# Designing a nanobody against a PepSY domain-containing protein

The target is a PepSY domain-containing protein from Ciceribacter.

Target sequence: MKKTFIASIFALSALGAVAHAEESTSCDVAKDKWMAEDALKAKLTGEGMEVRKIKVENGCYEVYGIDAKGGKVEALYNPETGEQAGTAGAD

Starting nanobody, numbered sequentially along the chain: QVQLVESGGGLVQPGRSLRLSCAASGYDISDNIMAWYRQAPGKQRELVASISFVGVTYYADSVKGRFTISRDNGKNTVYLQMNSLKPEDTAVYYCNVPAFDYWGQGTQVTVSS

Here is the predicted structure of the unmutated complex.
Amino acid sequence: MKKTFIASIFALSALGAVAHAEESTSCDVAKDKWMAEDALKAKLTGEGMEVRKIKVENGCYEVYGIDAKGGKVEALYNPETGEQAGTAGAD
Amino acid sequence: QVQLVESGGGLVQPGRSLRLSCAASGYDISDNIMAWYRQAPGKQRELVASISFVGVTYYADSVKGRFTISRDNGKNTVYLQMNSLKPEDTAVYYCNVPAFDYWGQGTQVTVSS
């Protein structure tokens, strides 16, 4: 008898291990490439944001503020580029 | 605490202009985004315009080109110049500081023949 059915069961087990990947945003930027926090604040302010707080989260800058439309912002920013990397899903 | 007082509303004919003022007291608003909202009877309150402390502005599509938001930080005051008024601009207009959720009492604008 061929053991083909046993191999199929192992394939299904491997799918379960992939399911939890990418649950949070990470910027994966070496520390020597990080812009200063004040530089990010100045960039976002010039785009019309009222920046309230910046902290480090998951290797990113996490920014709290008010956008130009008066909406609350809680989002992750790439510390090298200053571009939004994602929303802060891990409140 | 912060008080916001709107003024300048009234009854006007279509095509006319009004200038709304929002005077703040009890807090210096120089570093805050300021916004104007409006609410017509039976409708949800909607954003009309906003201005950041560095002068970046936003306008709702329905008012773009007709309304101008401005600020005078020396007077702790925000303005809304409303030109070419239409009947659909009829609403109570509110000044707002989004960071602290502060609202004024509102001023009525009515545009009617």

All structures and outcomes here are computed predictions, and none has been confirmed by experiment.

## Trial 1

What does F53L do in CDR2? It is predicted to weaken binding, so the starting design remains the running best. The binder's Phe53 rests against Thr45 in a target helix. With the smaller leucine, the complex cannot be modelled reliably.

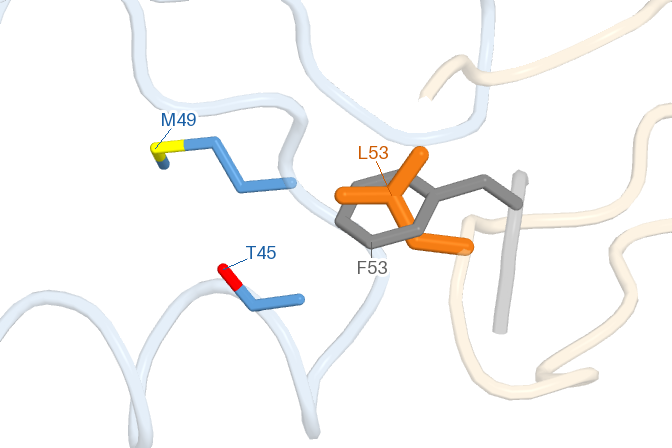
F53L near target Thr45 and Met49, with the old side chain gray, the new one orange and target residues blue. The close-ups each come from a single predicted structure, whose polar contacts are dashed; only those that persist from model to model count as bonds in the text.

## Trial 2

How does V56H fare in CDR2? It is expected to hurt and is dropped. The binder's Val56 lies against target Glu47 and Gly48. Histidine leaves the binding position uncertain, perhaps because a larger, polar ring fits poorly there.

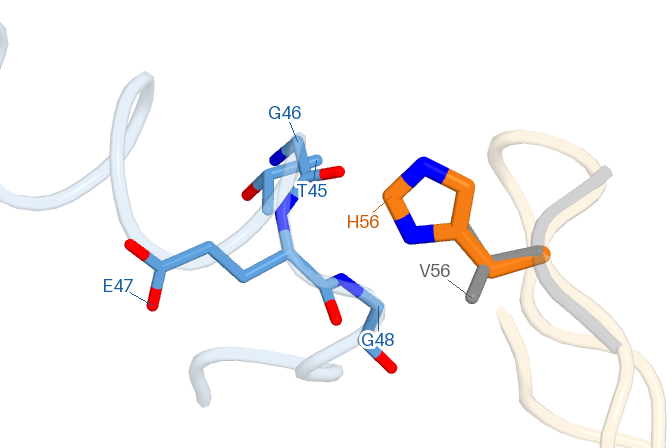
V56H overlaid on the earlier pose, near target Glu47 and Gly48.

## Trial 3

What about V54S+V56F? This variant is a poorer predicted binder and is set aside. The two binder valines cover target Thr45, Glu47 and Gly48, and no dependable pose emerges without them. Lost nonpolar surface at 54 or added bulk at 56 could be responsible.

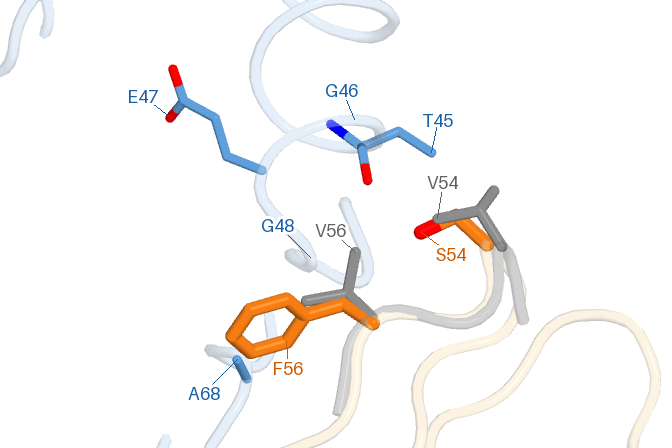
V54S+V56F overlaid on the earlier pose, near target Thr45, Glu47 and Gly48.

## Trial 4

What follows from S52L+P98Y? Predicted binding is reduced, and neither replacement is kept. The binder's Ser52 meets target Gly48, while Pro98 in CDR3 meets target Gly70. The variant's placement is unclear. Glycines let a partner approach closely, so either larger side chain may crowd the interface.

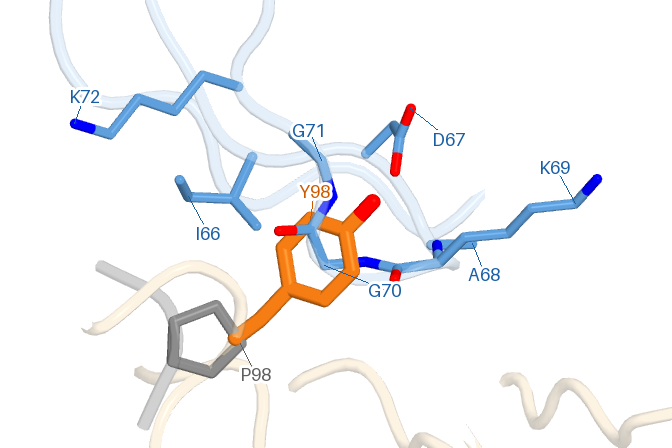
P98Y overlaid on the earlier pose, near target Lys69 and Gly70.

## Trial 5

How does N32H affect CDR1? It is expected to help and becomes the running best. Like asparagine, the binder's His32 hydrogen-bonds to and lies against Glu50 on a target strand. The unchanged contacts do not explain the gain, though the ring may offer the glutamate a broader surface.

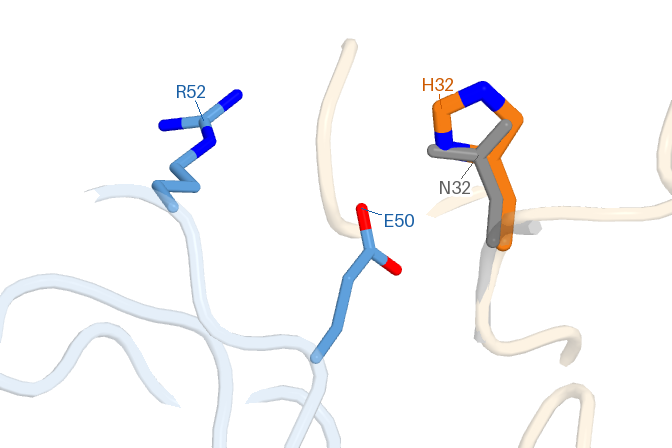
N32H near target Glu50 and Arg52.

## Trial 6

What happens with Y58R in CDR2? Predicted binding is sharply reduced, and tyrosine stays. The binder's Tyr58 leans on Lys69 in a target loop, whereas the arginine variant has no trustworthy pose. An aromatic ring suits lysine's long side chain, and another positive charge may repel it.

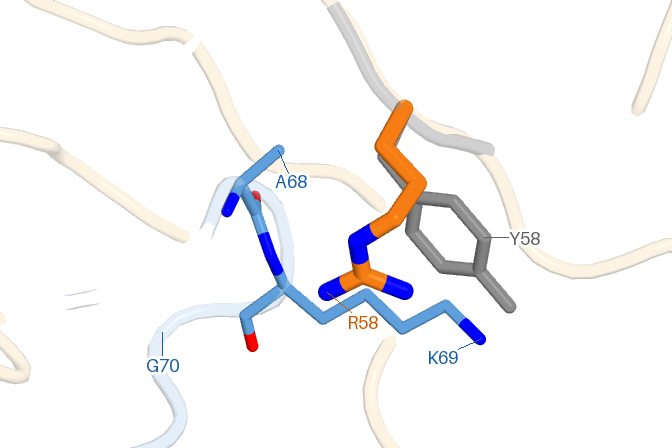
Y58R overlaid on the earlier pose, near target Ala68 and Lys69.

## Trial 7

What does I33L+F100D do across CDR1 and CDR3? The pair is predicted to strengthen binding, and both are carried forward. The binder's Leu33 retains the backbone hydrogen bond to target Glu50, but its side chain meets Ala68 instead of Glu50 and Ile66. Binder Ala99 now touches target Ile66.

Binder Phe100, which makes no consistent contact in the Trial 5 design, gives way to an aspartate that forms a salt bridge with target Arg52. That charge pairing is a plausible benefit, but neither replacement is tested alone.

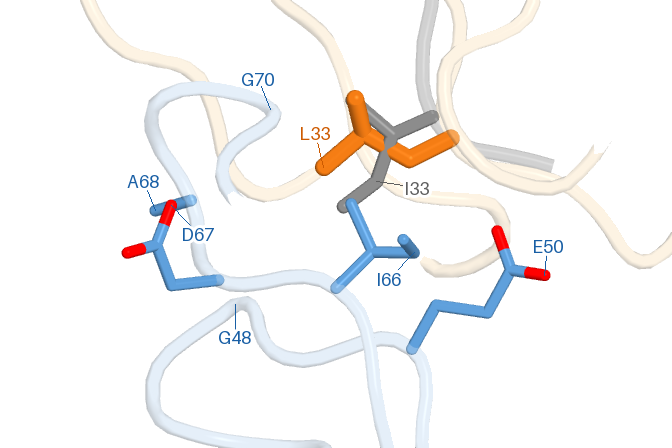
I33L near target Glu50, Ile66 and Ala68.

## Trial 8

How does L33M compare? It is computed to be unfavorable, so leucine stays. The binder's Met33 keeps the links to target Glu50 and Ala68 and also reaches Ile66, but binder Ala99 loses its contact with Ile66. The longer side chain may simply displace a useful neighbor.

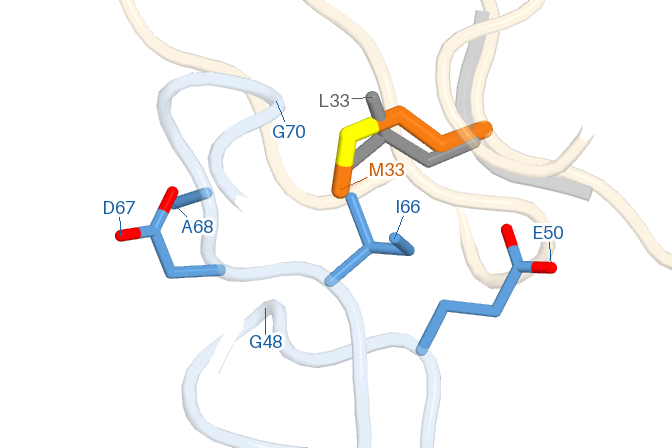
L33M near target Glu50, Ile66 and Ala68.

## Trial 9

What does F53L do in the current design? Predicted binding is improved, and the replacement joins the running best. The binder's Leu53 touches target Glu50 as well as Thr45, where phenylalanine touches only Thr45. The reversal from Trial 1 suggests that leucine's value depends on the replacements adopted since then.

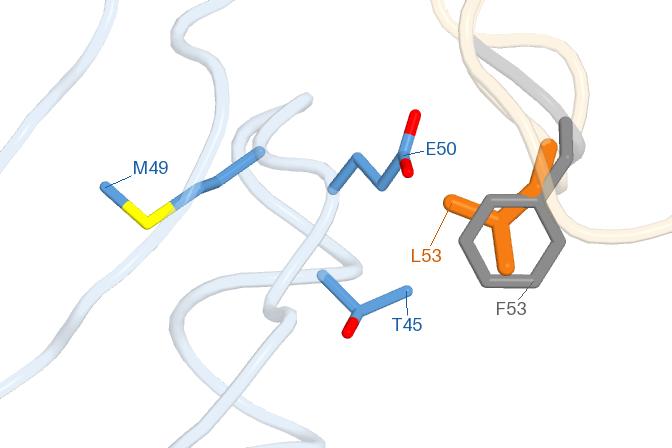
F53L near target Thr45, Met49 and Glu50.

## Trial 10

What is the effect of S50T in CDR2? It gives a better predicted binder, the new running best. The binder's Thr50 preserves serine's hydrogen bond to the backbone of target Ala68 and adds contact with Lys69. Its extra methyl group probably fills space while the hydroxyl keeps its role.

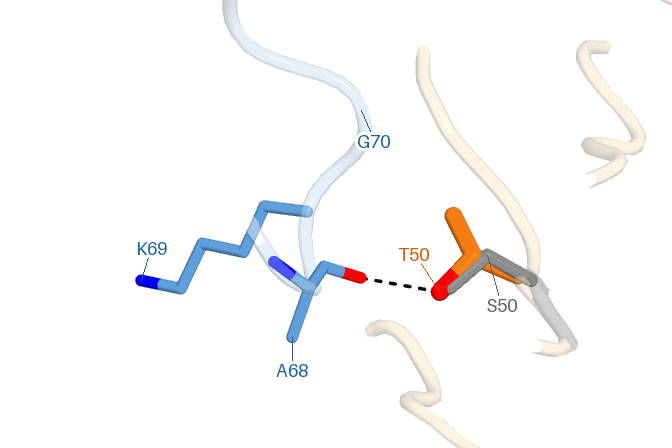
S50T near target Ala68 and Lys69.

## Trial 11

Where does S52G+Y58L lead? It is expected to hurt badly and is discarded. The binder's Ser52 and Tyr58 contact target Gly48 and Lys69, respectively, and the variant cannot be placed with confidence. Glycine may loosen CDR2 and leucine lacks the aromatic face, but their effects cannot be separated.

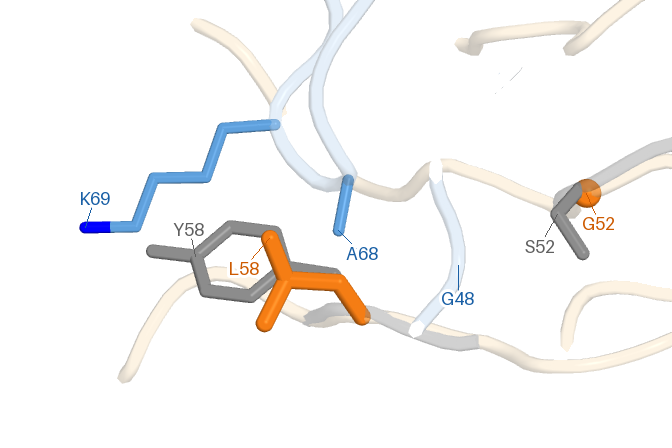
S52G+Y58L overlaid on the earlier pose, near target Gly48 and Lys69.

## Trial 12

How does V54I+Y58S perform? It is a much poorer predicted binder, leaving the running best as it is. The binder's Val54 touches target Thr45 and its Tyr58 touches Lys69, but the variant yields no reliable arrangement. Given Trials 6 and 11, losing tyrosine is a likely cause, although isoleucine may contribute.

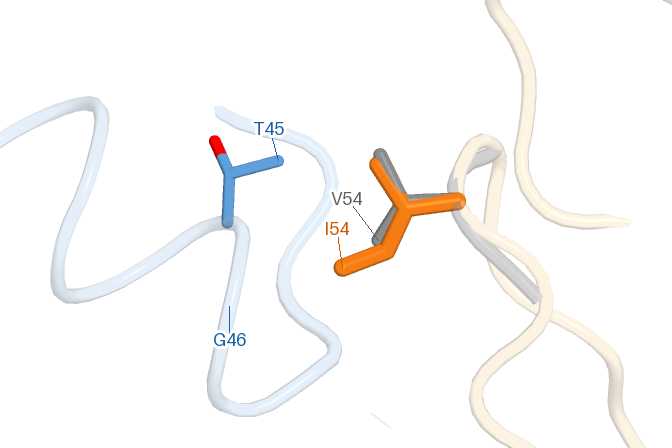
V54I overlaid on the earlier pose, near target Thr45 and Gly46.

## Trial 13

What does T50Q bring? It is predicted to weaken binding greatly, so threonine is retained. The binder's Thr50 sits against target Ala68 and Lys69, while glutamine leaves the pose unresolved. Glutamine can form hydrogen bonds, but it is probably too long for a site that accepts serine and threonine.

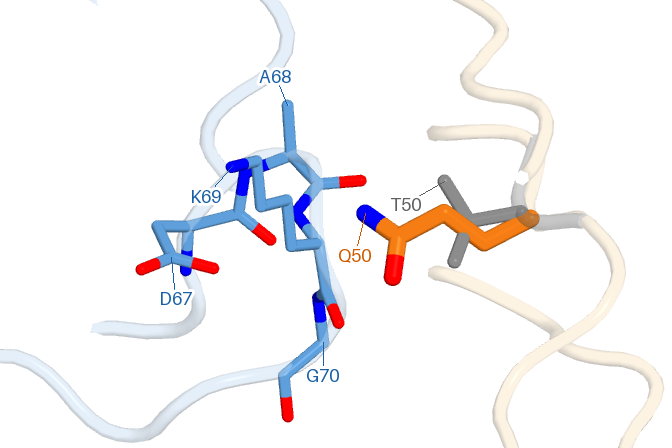
T50Q overlaid on the earlier pose, near target Ala68 and Lys69.

## Trial 14

What comes of L53I? Predicted binding is essentially unchanged, and leucine stays. In this comparison, the binder's Leu53 touches target Glu50, while isoleucine touches Thr45. These similarly sized nonpolar side chains seem to trade one contact for another of similar value.

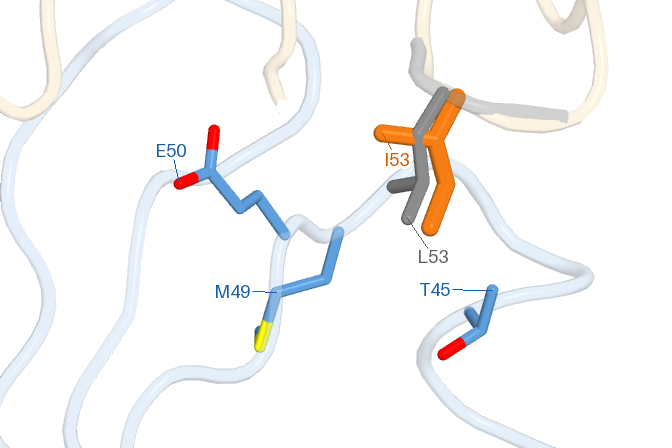
L53I near target Thr45, Met49 and Glu50.

## Trial 15

How does L33W turn out? It is computed to be strongly unfavorable and is not adopted. The binder's Leu33 fits against target Ala68, with its backbone bonded to Glu50. With tryptophan there is no convincing model of the complex, plausibly because the rings need too much room.

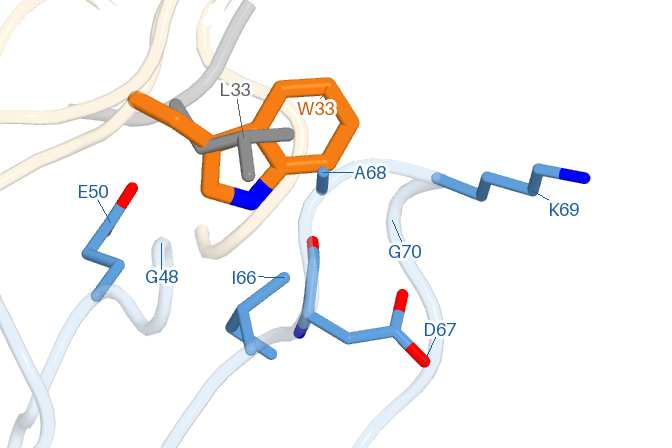
L33W overlaid on the earlier pose, near target Glu50, Ile66 and Ala68.

## Trial 16

What results from L33R+T50S? Predicted binding is greatly reduced, and the pair is rejected. The binder's Arg33 keeps the backbone bond to target Glu50, hydrogen-bonds to the backbones of Gly48, Asp67 and Ala68, and presses against Asp67 and Ala68. Binder Leu53 also picks up target Thr45.

Binder Ser50 still bonds to target Ala68 but loses Lys69, undoing Trial 10. Burying arginine's charge may also cost more than its new bonds repay, though the two effects are not isolated. Extra contacts do not guarantee better predicted binding.

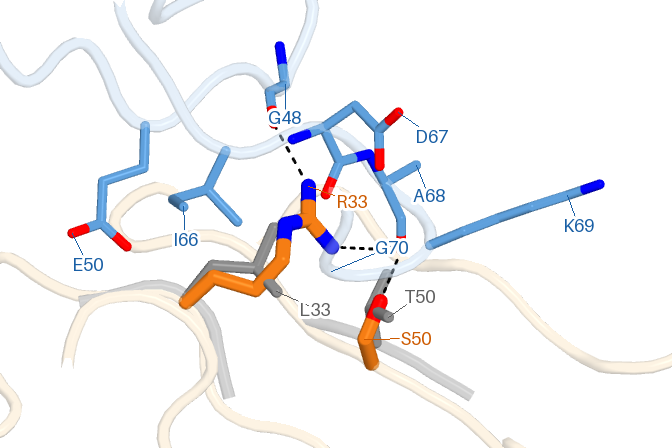
L33R+T50S near target Gly48, Glu50, Asp67, Ala68 and Lys69.

## What this target wants from a binder

The overall best is the Trial 10 design, carrying N32H+I33L+S50T+F53L+F100D. It is a far better predicted binder than the start, with a confidently modelled interface.

Final sequence: QVQLVESGGGLVQPGRSLRLSCAASGYDISDHLMAWYRQAPGKQRELVATISLVGVTYYADSVKGRFTISRDNGKNTVYLQMNSLKPEDTAVYYCNVPADDYWGQGTQVTVSS

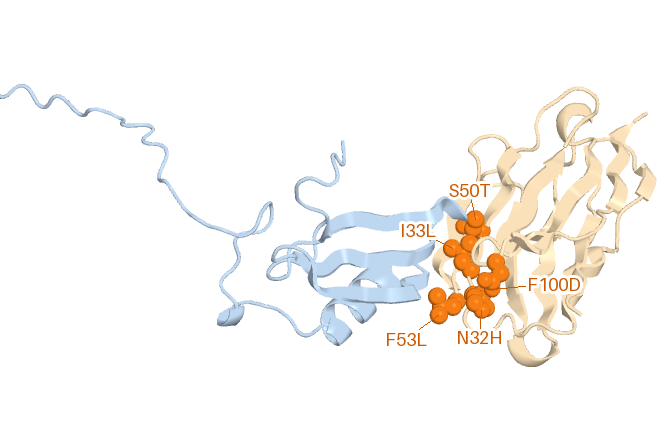
The whole final complex, with the target pale blue, the binder pale orange and side chains that differ from the start as orange spheres.

Around target Glu50 and Ala68, the predictions favor a hydrogen-bonding histidine at binder position 32 and a compact nonpolar leucine at 33. Leucine or isoleucine suits binder position 53 in this setting. The target's Ala68 and Lys69 are best served by a short hydroxyl-bearing threonine at binder position 50 and an aromatic tyrosine at 58, with framework Leu47 also contacting Lys69.

The favored design meets positive charges with acidic CDR3 residues: binder Asp100 pairs with target Arg52, and the original Asp101 with Lys72. Binder Ala99 touches target Ile66 and Arg52, bonding to the latter through its backbone. The binder's small Ser52, Val54, Val56 and Pro98 remain against target Thr45, Gly48 and Gly70, although most evidence for keeping them comes from paired replacements.

On the binder, the predictions argue against long or bulky side chains at 33 and 50, large rings at 56, and giving up Tyr58.